# Fitting a nanobody to a bacterial thioredoxin

The surface in play runs across a stretch of β-sheet, including an exposed strand, and onto the neighbouring helices and loops of a thiol-disulfide isomerase/thioredoxin from Microbacteriaceae. The binder covering it is a nanobody. All structures here are computed, and every verdict on binding comes from them rather than from measurement.

Target sequence: MTNETTSSGRTGATASGAIENDTTSAESQPTVLFFSSSFCDPCATARNTLDQVSKLVSHVRYAELDVARHSDEAERAGIVSTPTIVIVAANGDEIFRAQGAPTVNQMLVALAKAV

Starting nanobody: QVQLQESGGGLVQAGGSLRLSCAASGGVSSIESMAWFRQAPGKAREFAAGIFVNLGITDYEDSVKGRFTISRDNAKNTMYLQMNSLKPEDTAVYYCAASTRRGLLLLHGEDSYDYWGKGTQVTVSS

This is the structural model for those sequences.
Amino acid sequence: MTNETTSSGRTGATASGAIENDTTSAESQPTVLFFSSSFCDPCATARNTLDQVSKLVSHVRYAELDVARHSDEAERAGIVSTPTIVIVAANGDEIFRAQGAPTVNQMLVALAKAV
Amino acid sequence: QVQLQESGGGLVQAGGSLRLSCAASGGVSSIESMAWFRQAPGKAREFAAGIFVNLGITDYEDSVKGRFTISRDNAKNTMYLQMNSLKPEDTAVYYCAASTRRGLLLLHGEDSYDYWGKGTQVTVSS
């Protein structure tokens, strides 16, 4: 079959639950990485901030990475203290970093830059 | 509702291998993380391995590192646990777990997961 008819667009029916729409591309979303540790009093505050942020910004992935369990990820990111929050854009670039517990507004401003 | 079905359990000699499967259905596009937990007779259920489905970041309990490998086939919505170099202390009921939470999640936290399979028995004989 030499005539390839490429459906270059996603199927036009966004109502189709069987076809993941353009929001399901795994690498196309920003990621918030929360580096934490077991003995980390301010991590609870940071976690609470991120829980609130996640309810407001739903097209972003959120992952908590305990630095002892994810030491390679922590080393690659240059994590020197917990809590540390890092935002990685969809293209893999780091666009924000905060040590300590940022506010909800600070996180929302930072996430706005990830578009 | 996400539903999880484990398979692949059974009896194996020490040093042997098994591959567990966890097939997910119902709302599978919403799954953000999956994990394997296990419960040995008389013990609390414990984390074995987990994966952030879309990030590919994995976590393993120390007792299984280097012997167990978690992976996922997104096209089949199936998670696998390849278990090599099995020991009698690996004998347990293995549970598949999934989370659809859009927020922050620790892979190794049992409270992170709202959906659980019924479990599959793995028995490692000497």

Numbering runs sequentially along each chain, without an antibody scheme. Of the nanobody's three binding loops, CDR1 reaches target Arg61, CDR2 stretches from target Ala26 to Glu73, and CDR3 lies along the strand bearing target Glu64. Each round is compared with the working design, the best so far.

## Round 1

Arginine in place of Leu105, threonine in place of Leu107 and glutamate in place of His108, all in CDR3: keep or toss?

Prediction: Toss; binding worsens. Arg105 forms a salt bridge with target Glu64 but sits near the positive target Arg47. Glu108 gives up histidine's hydrogen bond to target Arg69 and approaches the negative Glu64. The pose shifts, and binder Leu104 leaves target Phe34 and Arg47. Repulsion may outweigh the new bridge.

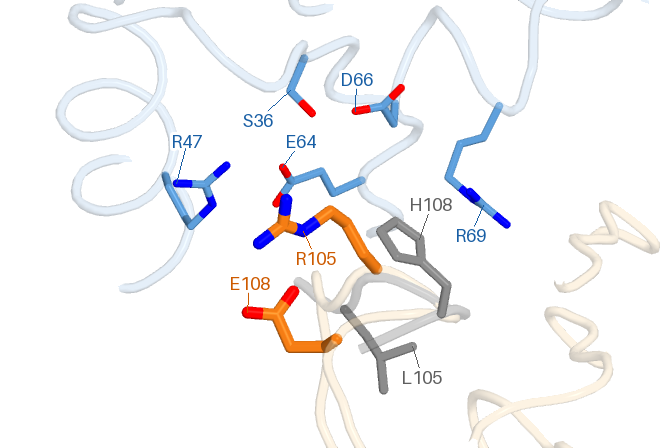
Arg105 and Glu108 near target Arg47, Glu64 and Arg69, with old side chains gray, new ones orange and target residues blue. Dashes in these pictures mark polar contacts in a single prediction; the text counts only contacts that most of the models share.

## Round 2

How would isoleucine in place of Leu105 and tyrosine in place of His108 change engagement with the target?

Prediction: They weaken it. Ile105 retains the backbone hydrogen bond to target Glu64, while Tyr108 rests against target Arg69 without histidine's hydrogen bond. The pose moves, and the contacts do not single out either mutation.

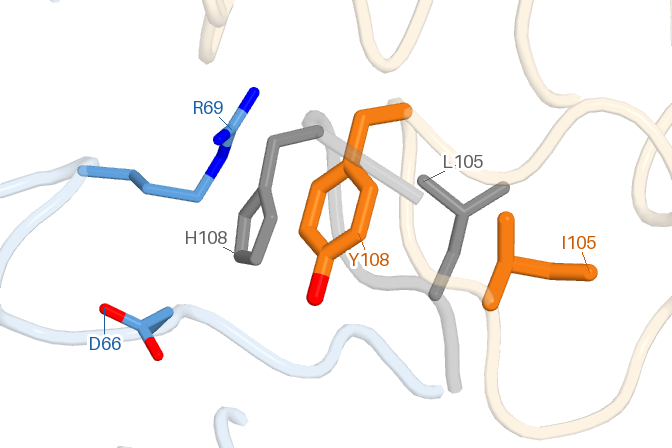
The Ile105 and Tyr108 mutations, with target Asp66 and Arg69.

## Round 3

What happens to binding with asparagine in place of Glu32 (CDR1), isoleucine in place of Leu105 and valine in place of Leu106?

Prediction: It likely goes up, and this becomes the working design. Ile105 now hydrogen-bonds backbone to backbone with target Tyr62 as well as Glu64, and Val106 still leans on Glu64. Both are β-branched residues, which favor an extended backbone and may help the strand pairing. The gain comes although position 32 loses its salt bridge to target Arg61.

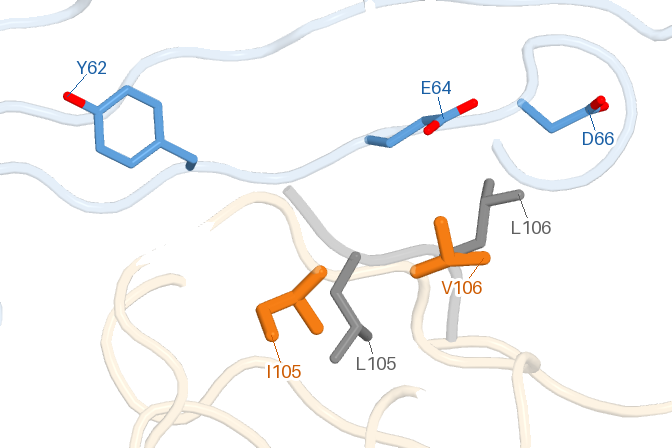
Ile105 and Val106 beside target Tyr62, Glu64 and Asp66.

## Round 4

Isoleucine in place of Phe52 (CDR2), alanine in place of Leu107 and asparagine in place of His108: keep or toss?

Prediction: Toss; binding worsens sharply, and no reliable complex emerges. Phe52 covers target Ala63 in the working design, Leu107 grazes His70, and His108 holds Arg69. Shrinking all three may remove too much contact surface.

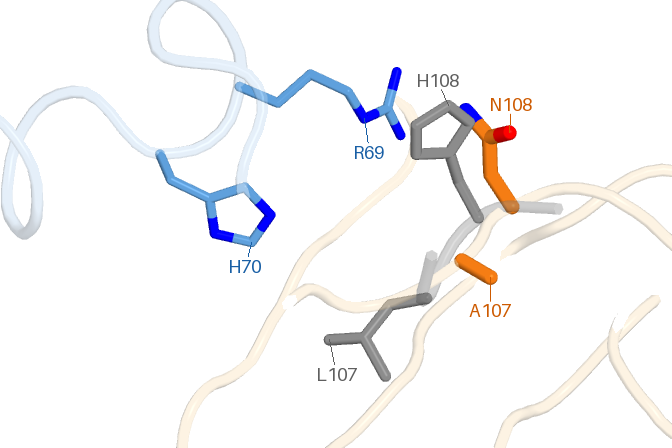
Asn108 and Ala107 laid onto the earlier pose, near target Arg69 and His70.

## Round 5

How would aspartate in place of Asn32, isoleucine in place of Thr58 (CDR2) and arginine in place of Gly103 (CDR3) change engagement?

Prediction: They leave it about unchanged, so the working design stays. Asp32 restores a salt bridge to target Arg61, while positions 58 and 103 still only brush the target. An exposed ion pair may gain little over contact with water.

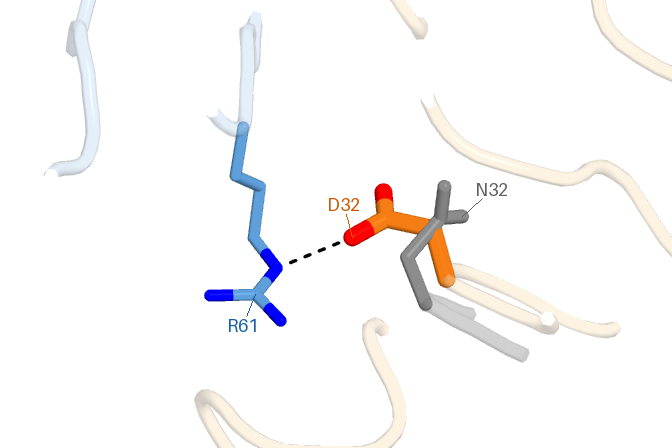
Asp32 beside target Arg61.

## Round 6

What happens to binding with threonine in place of Asn54 and arginine in place of Leu55, both in CDR2, plus serine in place of Leu107?

Prediction: It likely falls steeply, with no trustworthy placement of the binder. Asn54 and Leu107 have only glancing contacts to lose, but Leu55 rests on target Thr31. Arginine there may put an unwelcome positive charge near target Arg61.

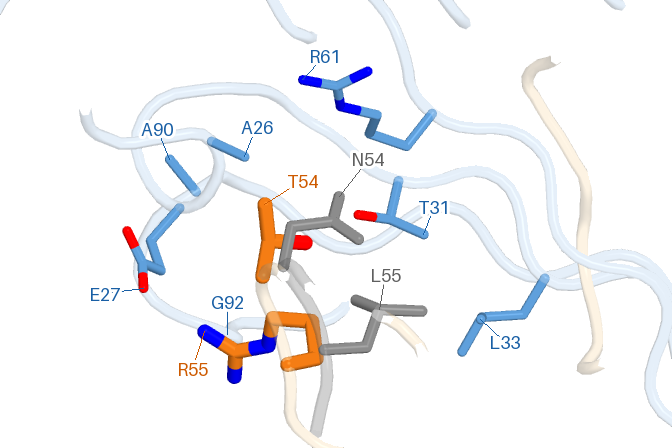
Arg55 and Thr54 laid onto the earlier pose, near target Ala26, Thr31 and Arg61.

## Round 7

Aspartate in place of Leu104, leucine in place of Ile105 and proline in place of Leu107: keep or toss?

Prediction: Toss; binding is far worse, and the binder finds no convincing position. Leu104 nestles among target Phe34, Arg47, Tyr62, Ala63 and Glu64. Burying a charge in this largely nonpolar pocket is the likeliest problem, since Leu105 merely restores the starting residue, though proline may also distort the loop.

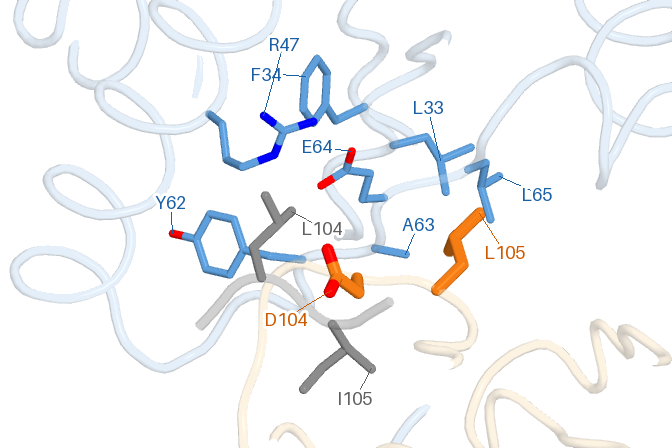
Asp104 and Leu105 laid onto the earlier pose, among target Phe34, Arg47, Tyr62 and Glu64.

## Round 8

How would glycine in place of Asn54, proline in place of Val106 and proline in place of His108 change engagement?

Prediction: They weaken it greatly, leaving no dependable pose. The prolines replace residues that touch target Glu64 and Arg69. Proline restricts the backbone and lacks an amide hydrogen, so it may disrupt the adjacent strand pairing. Glycine could also loosen CDR2.

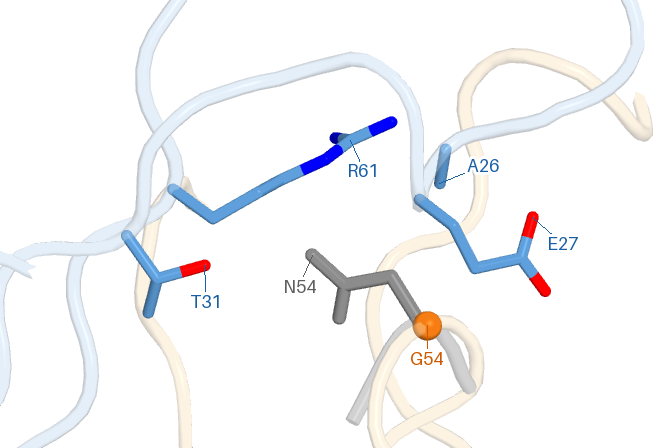
Gly54 laid onto the earlier pose, near target Ala26, Glu27, Thr31 and Arg61.

## Round 9

What happens to binding with lysine in place of Arg102 and histidine in place of Ser112, both in CDR3?

Prediction: It likely rises, and both are carried forward. Arg102 sits close to the like-charged target Arg61. Lysine is also positive but instead skims target Ser54, Ser58, Val60 and Tyr62, which may ease the repulsion. Binder Leu104 picks up target Leu50, while position 112 has no lasting contact before or after.

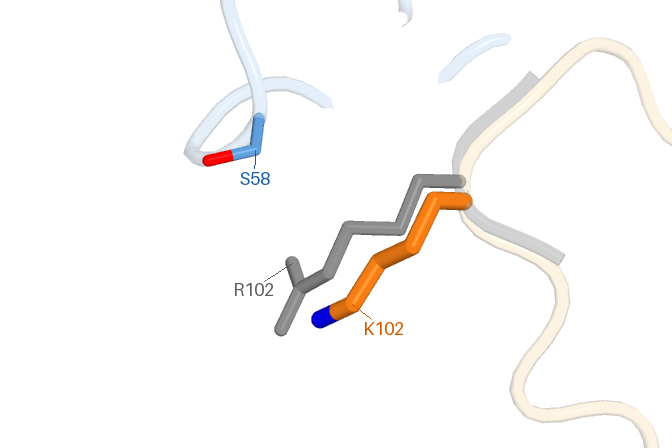
Lys102 near target Ser58.

## Round 10

Threonine in place of Ser29 (CDR1), isoleucine in place of Gly103 and isoleucine in place of Leu104: keep or toss?

Prediction: Toss; binding worsens greatly. In a shifted pose, Ile104 keeps only target Leu50 from leucine's pocket. Ile103 settles on target Ser54, and Thr29 stays peripheral. Adjacent branched side chains may keep the loop from seating.

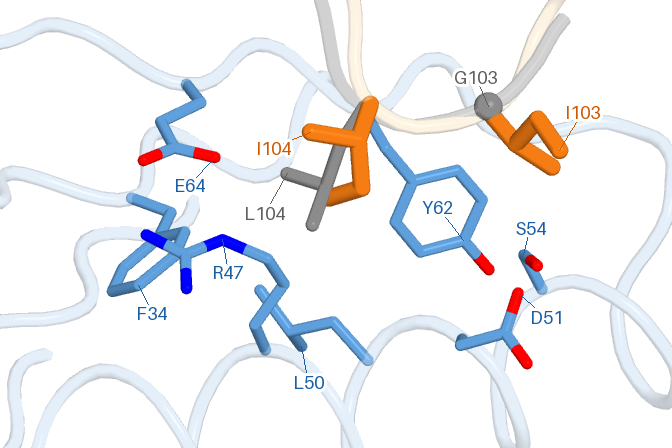
Ile103 and Ile104 with target Phe34, Leu50, Ser54 and Tyr62.

## Round 11

How would glutamine in place of Asn32 and glutamine in place of Asp59 (CDR2) change engagement?

Prediction: They weaken it severely. In the working design, Asn32 hydrogen-bonds to target Arg61, and Asp59 forms a salt bridge with Arg69 and touches His70. Neither glutamine holds a contact, and binder His108 loses its bond to Arg69 as the pose shifts. The missing negative charge at 59 is a plausible cause.

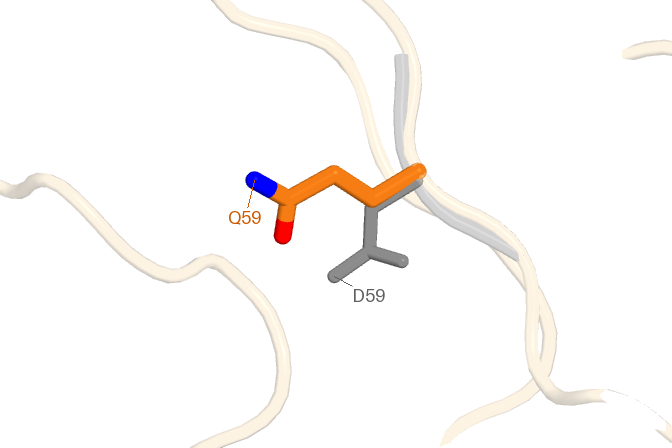
Gln59 with the old binder laid onto the new pose, and no target residue close enough to draw.

## Round 12

What happens to binding with phenylalanine in place of Asn54, glutamate in place of Asp59 and isoleucine in place of Leu104?

Prediction: It likely stays put, so nothing is adopted. Glu59 preserves the bridge to target Arg69 and adds a hydrogen bond to His70. Phe54 trades a hydrogen bond to target Ala26 for contact with Thr31 and Arg61. Ile104 misses target Phe34 but fills much of the pocket, so isoleucine can be accommodated in this combination.

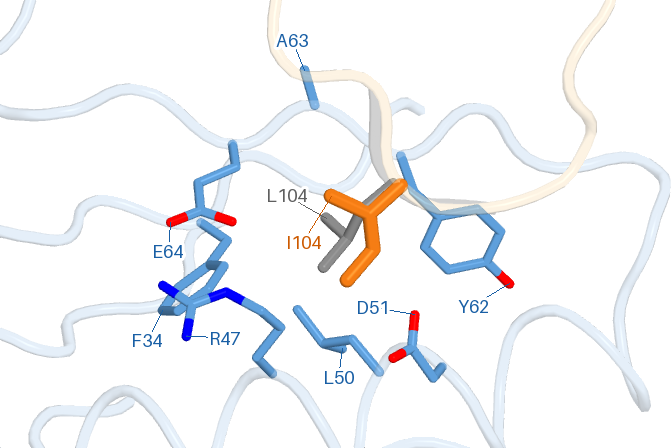
Ile104 among target Arg47, Leu50, Asp51, Tyr62 and Glu64.

## Round 13

Asparagine in place of Ile31 (CDR1) and phenylalanine in place of Ile51 (CDR2): keep or toss?

Prediction: Either; binding is about the same, and the working design stands. Neither original residue holds the target. Phe51 reaches target Ile19, and binder Arg72 pairs with target Asp22, but Leu104 loses Leu50. The new partners lie in the target's probably flexible N-terminal stretch and may be worth little.

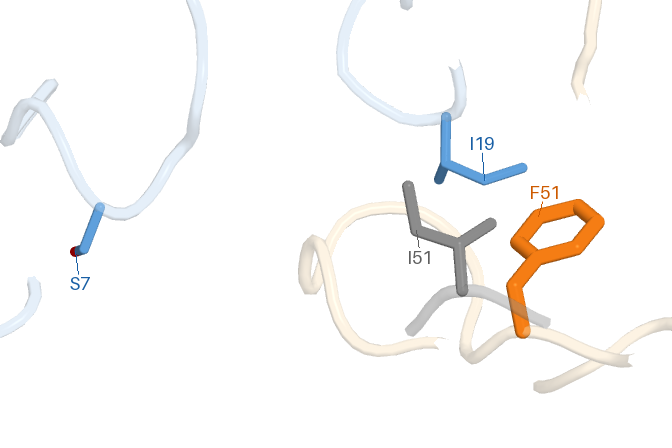
Phe51 with target Ser7 and Ile19.

## Round 14

How would leucine in place of Gly56 (CDR2), valine in place of Leu104 and glutamine in place of His108 change engagement?

Prediction: They weaken it markedly. Val104 no longer reaches target Phe34, Arg47 or Ala63, suggesting it is too short for the pocket. Gln108 touches target Arg69 without a hydrogen bond, and Leu56 gains only target Gly9.

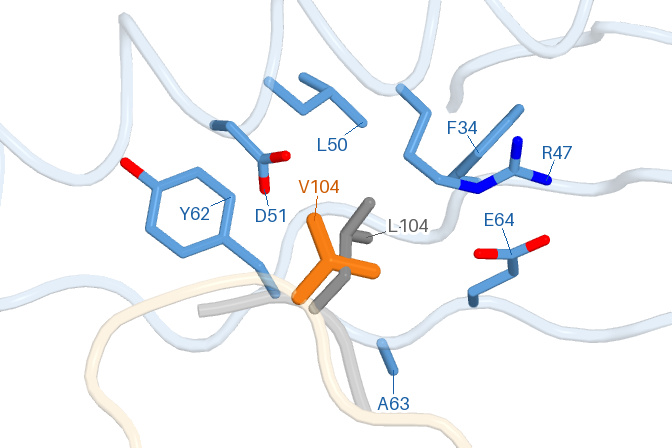
Val104 with target Phe34, Arg47, Leu50, Tyr62 and Glu64.

## Round 15

What happens to binding with glutamate in place of Asn32, isoleucine in place of Leu104 and asparagine in place of Ile105?

Prediction: It likely goes down. Glu32 forms a salt bridge with target Arg61, and Ile104 keeps most pocket contacts. Asn105, however, loses the backbone bond to target Tyr62 and retains only the one to Glu64. Weaker strand pairing may be responsible.

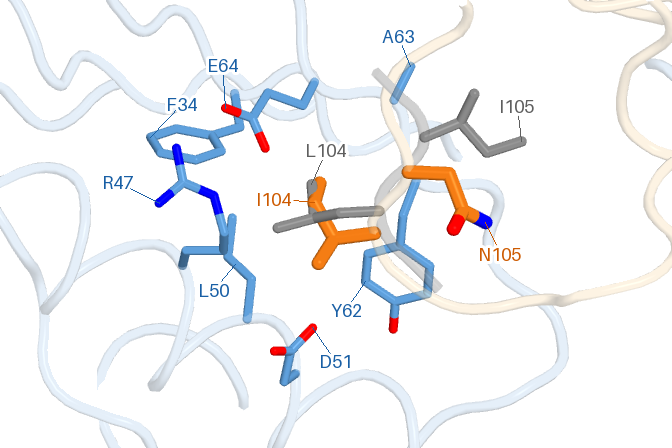
Ile104 and Asn105 with target Phe34, Leu50, Tyr62 and Glu64.

## Round 16

Glutamine in place of Asn32, tyrosine in place of His108 and leucine in place of Gly109 (CDR3): keep or toss?

Prediction: Keep; binding improves. As the pose adjusts, Gln32 moves its hydrogen bond from target Arg61 to Gln29 while still resting on Arg61. Tyr108 lies against target Arg69 without a hydrogen bond, and Leu109 makes no stable contact. Gln32 and Tyr108 each appear in an earlier losing variant, so their value seems to depend on context.

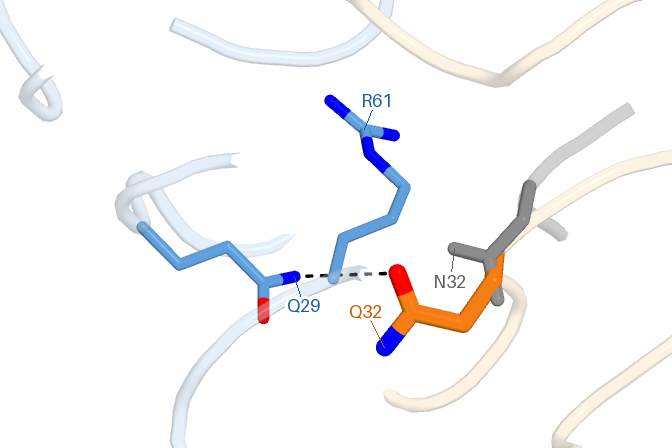
Gln32 between target Gln29 and Arg61.

## What does this target want from a binder?

The best design combines the mutations of rounds 3, 9 and 16. It has a confidently modelled interface and is predicted to bind far better than the starting nanobody.

Final nanobody: QVQLQESGGGLVQAGGSLRLSCAASGGVSSIQSMAWFRQAPGKAREFAAGIFVNLGITDYEDSVKGRFTISRDNAKNTMYLQMNSLKPEDTAVYYCAASTRKGLIVLYLEDHYDYWGKGTQVTVSS

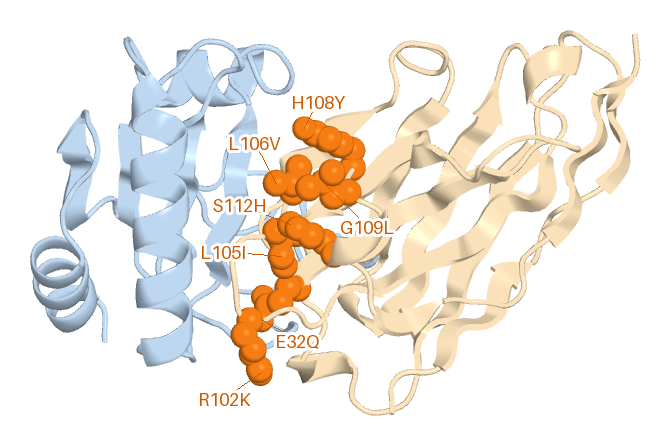
The final complex, with the target pale blue, the binder pale orange and side chains that differ from the start as orange spheres.

The predictions favor leucine at binder position 104, in the pocket formed by target Phe34, Arg47, Leu50 and Tyr62. Isoleucine is sometimes tolerated, but the valine and aspartate variants fare badly. Next to it, they favor strand-forming Ile105 and Val106, with the backbone of 105 paired to target Tyr62 and Glu64.

At target Arg69, they favor an acidic side chain at binder position 59 and a ring, histidine or tyrosine, at 108. Binder Phe52, Leu55 and Ile57 supply nonpolar contact with target Ala63, Arg61 and Leu65, respectively. A neutral amide serves at binder position 32, where a salt bridge brings no evident advantage.

The predictions discourage prolines at binder positions 106 to 108, loss of the charge at 59, and like charges near target Arg47, Arg61 or Glu64. Because every round changes several residues together, these preferences remain inferences.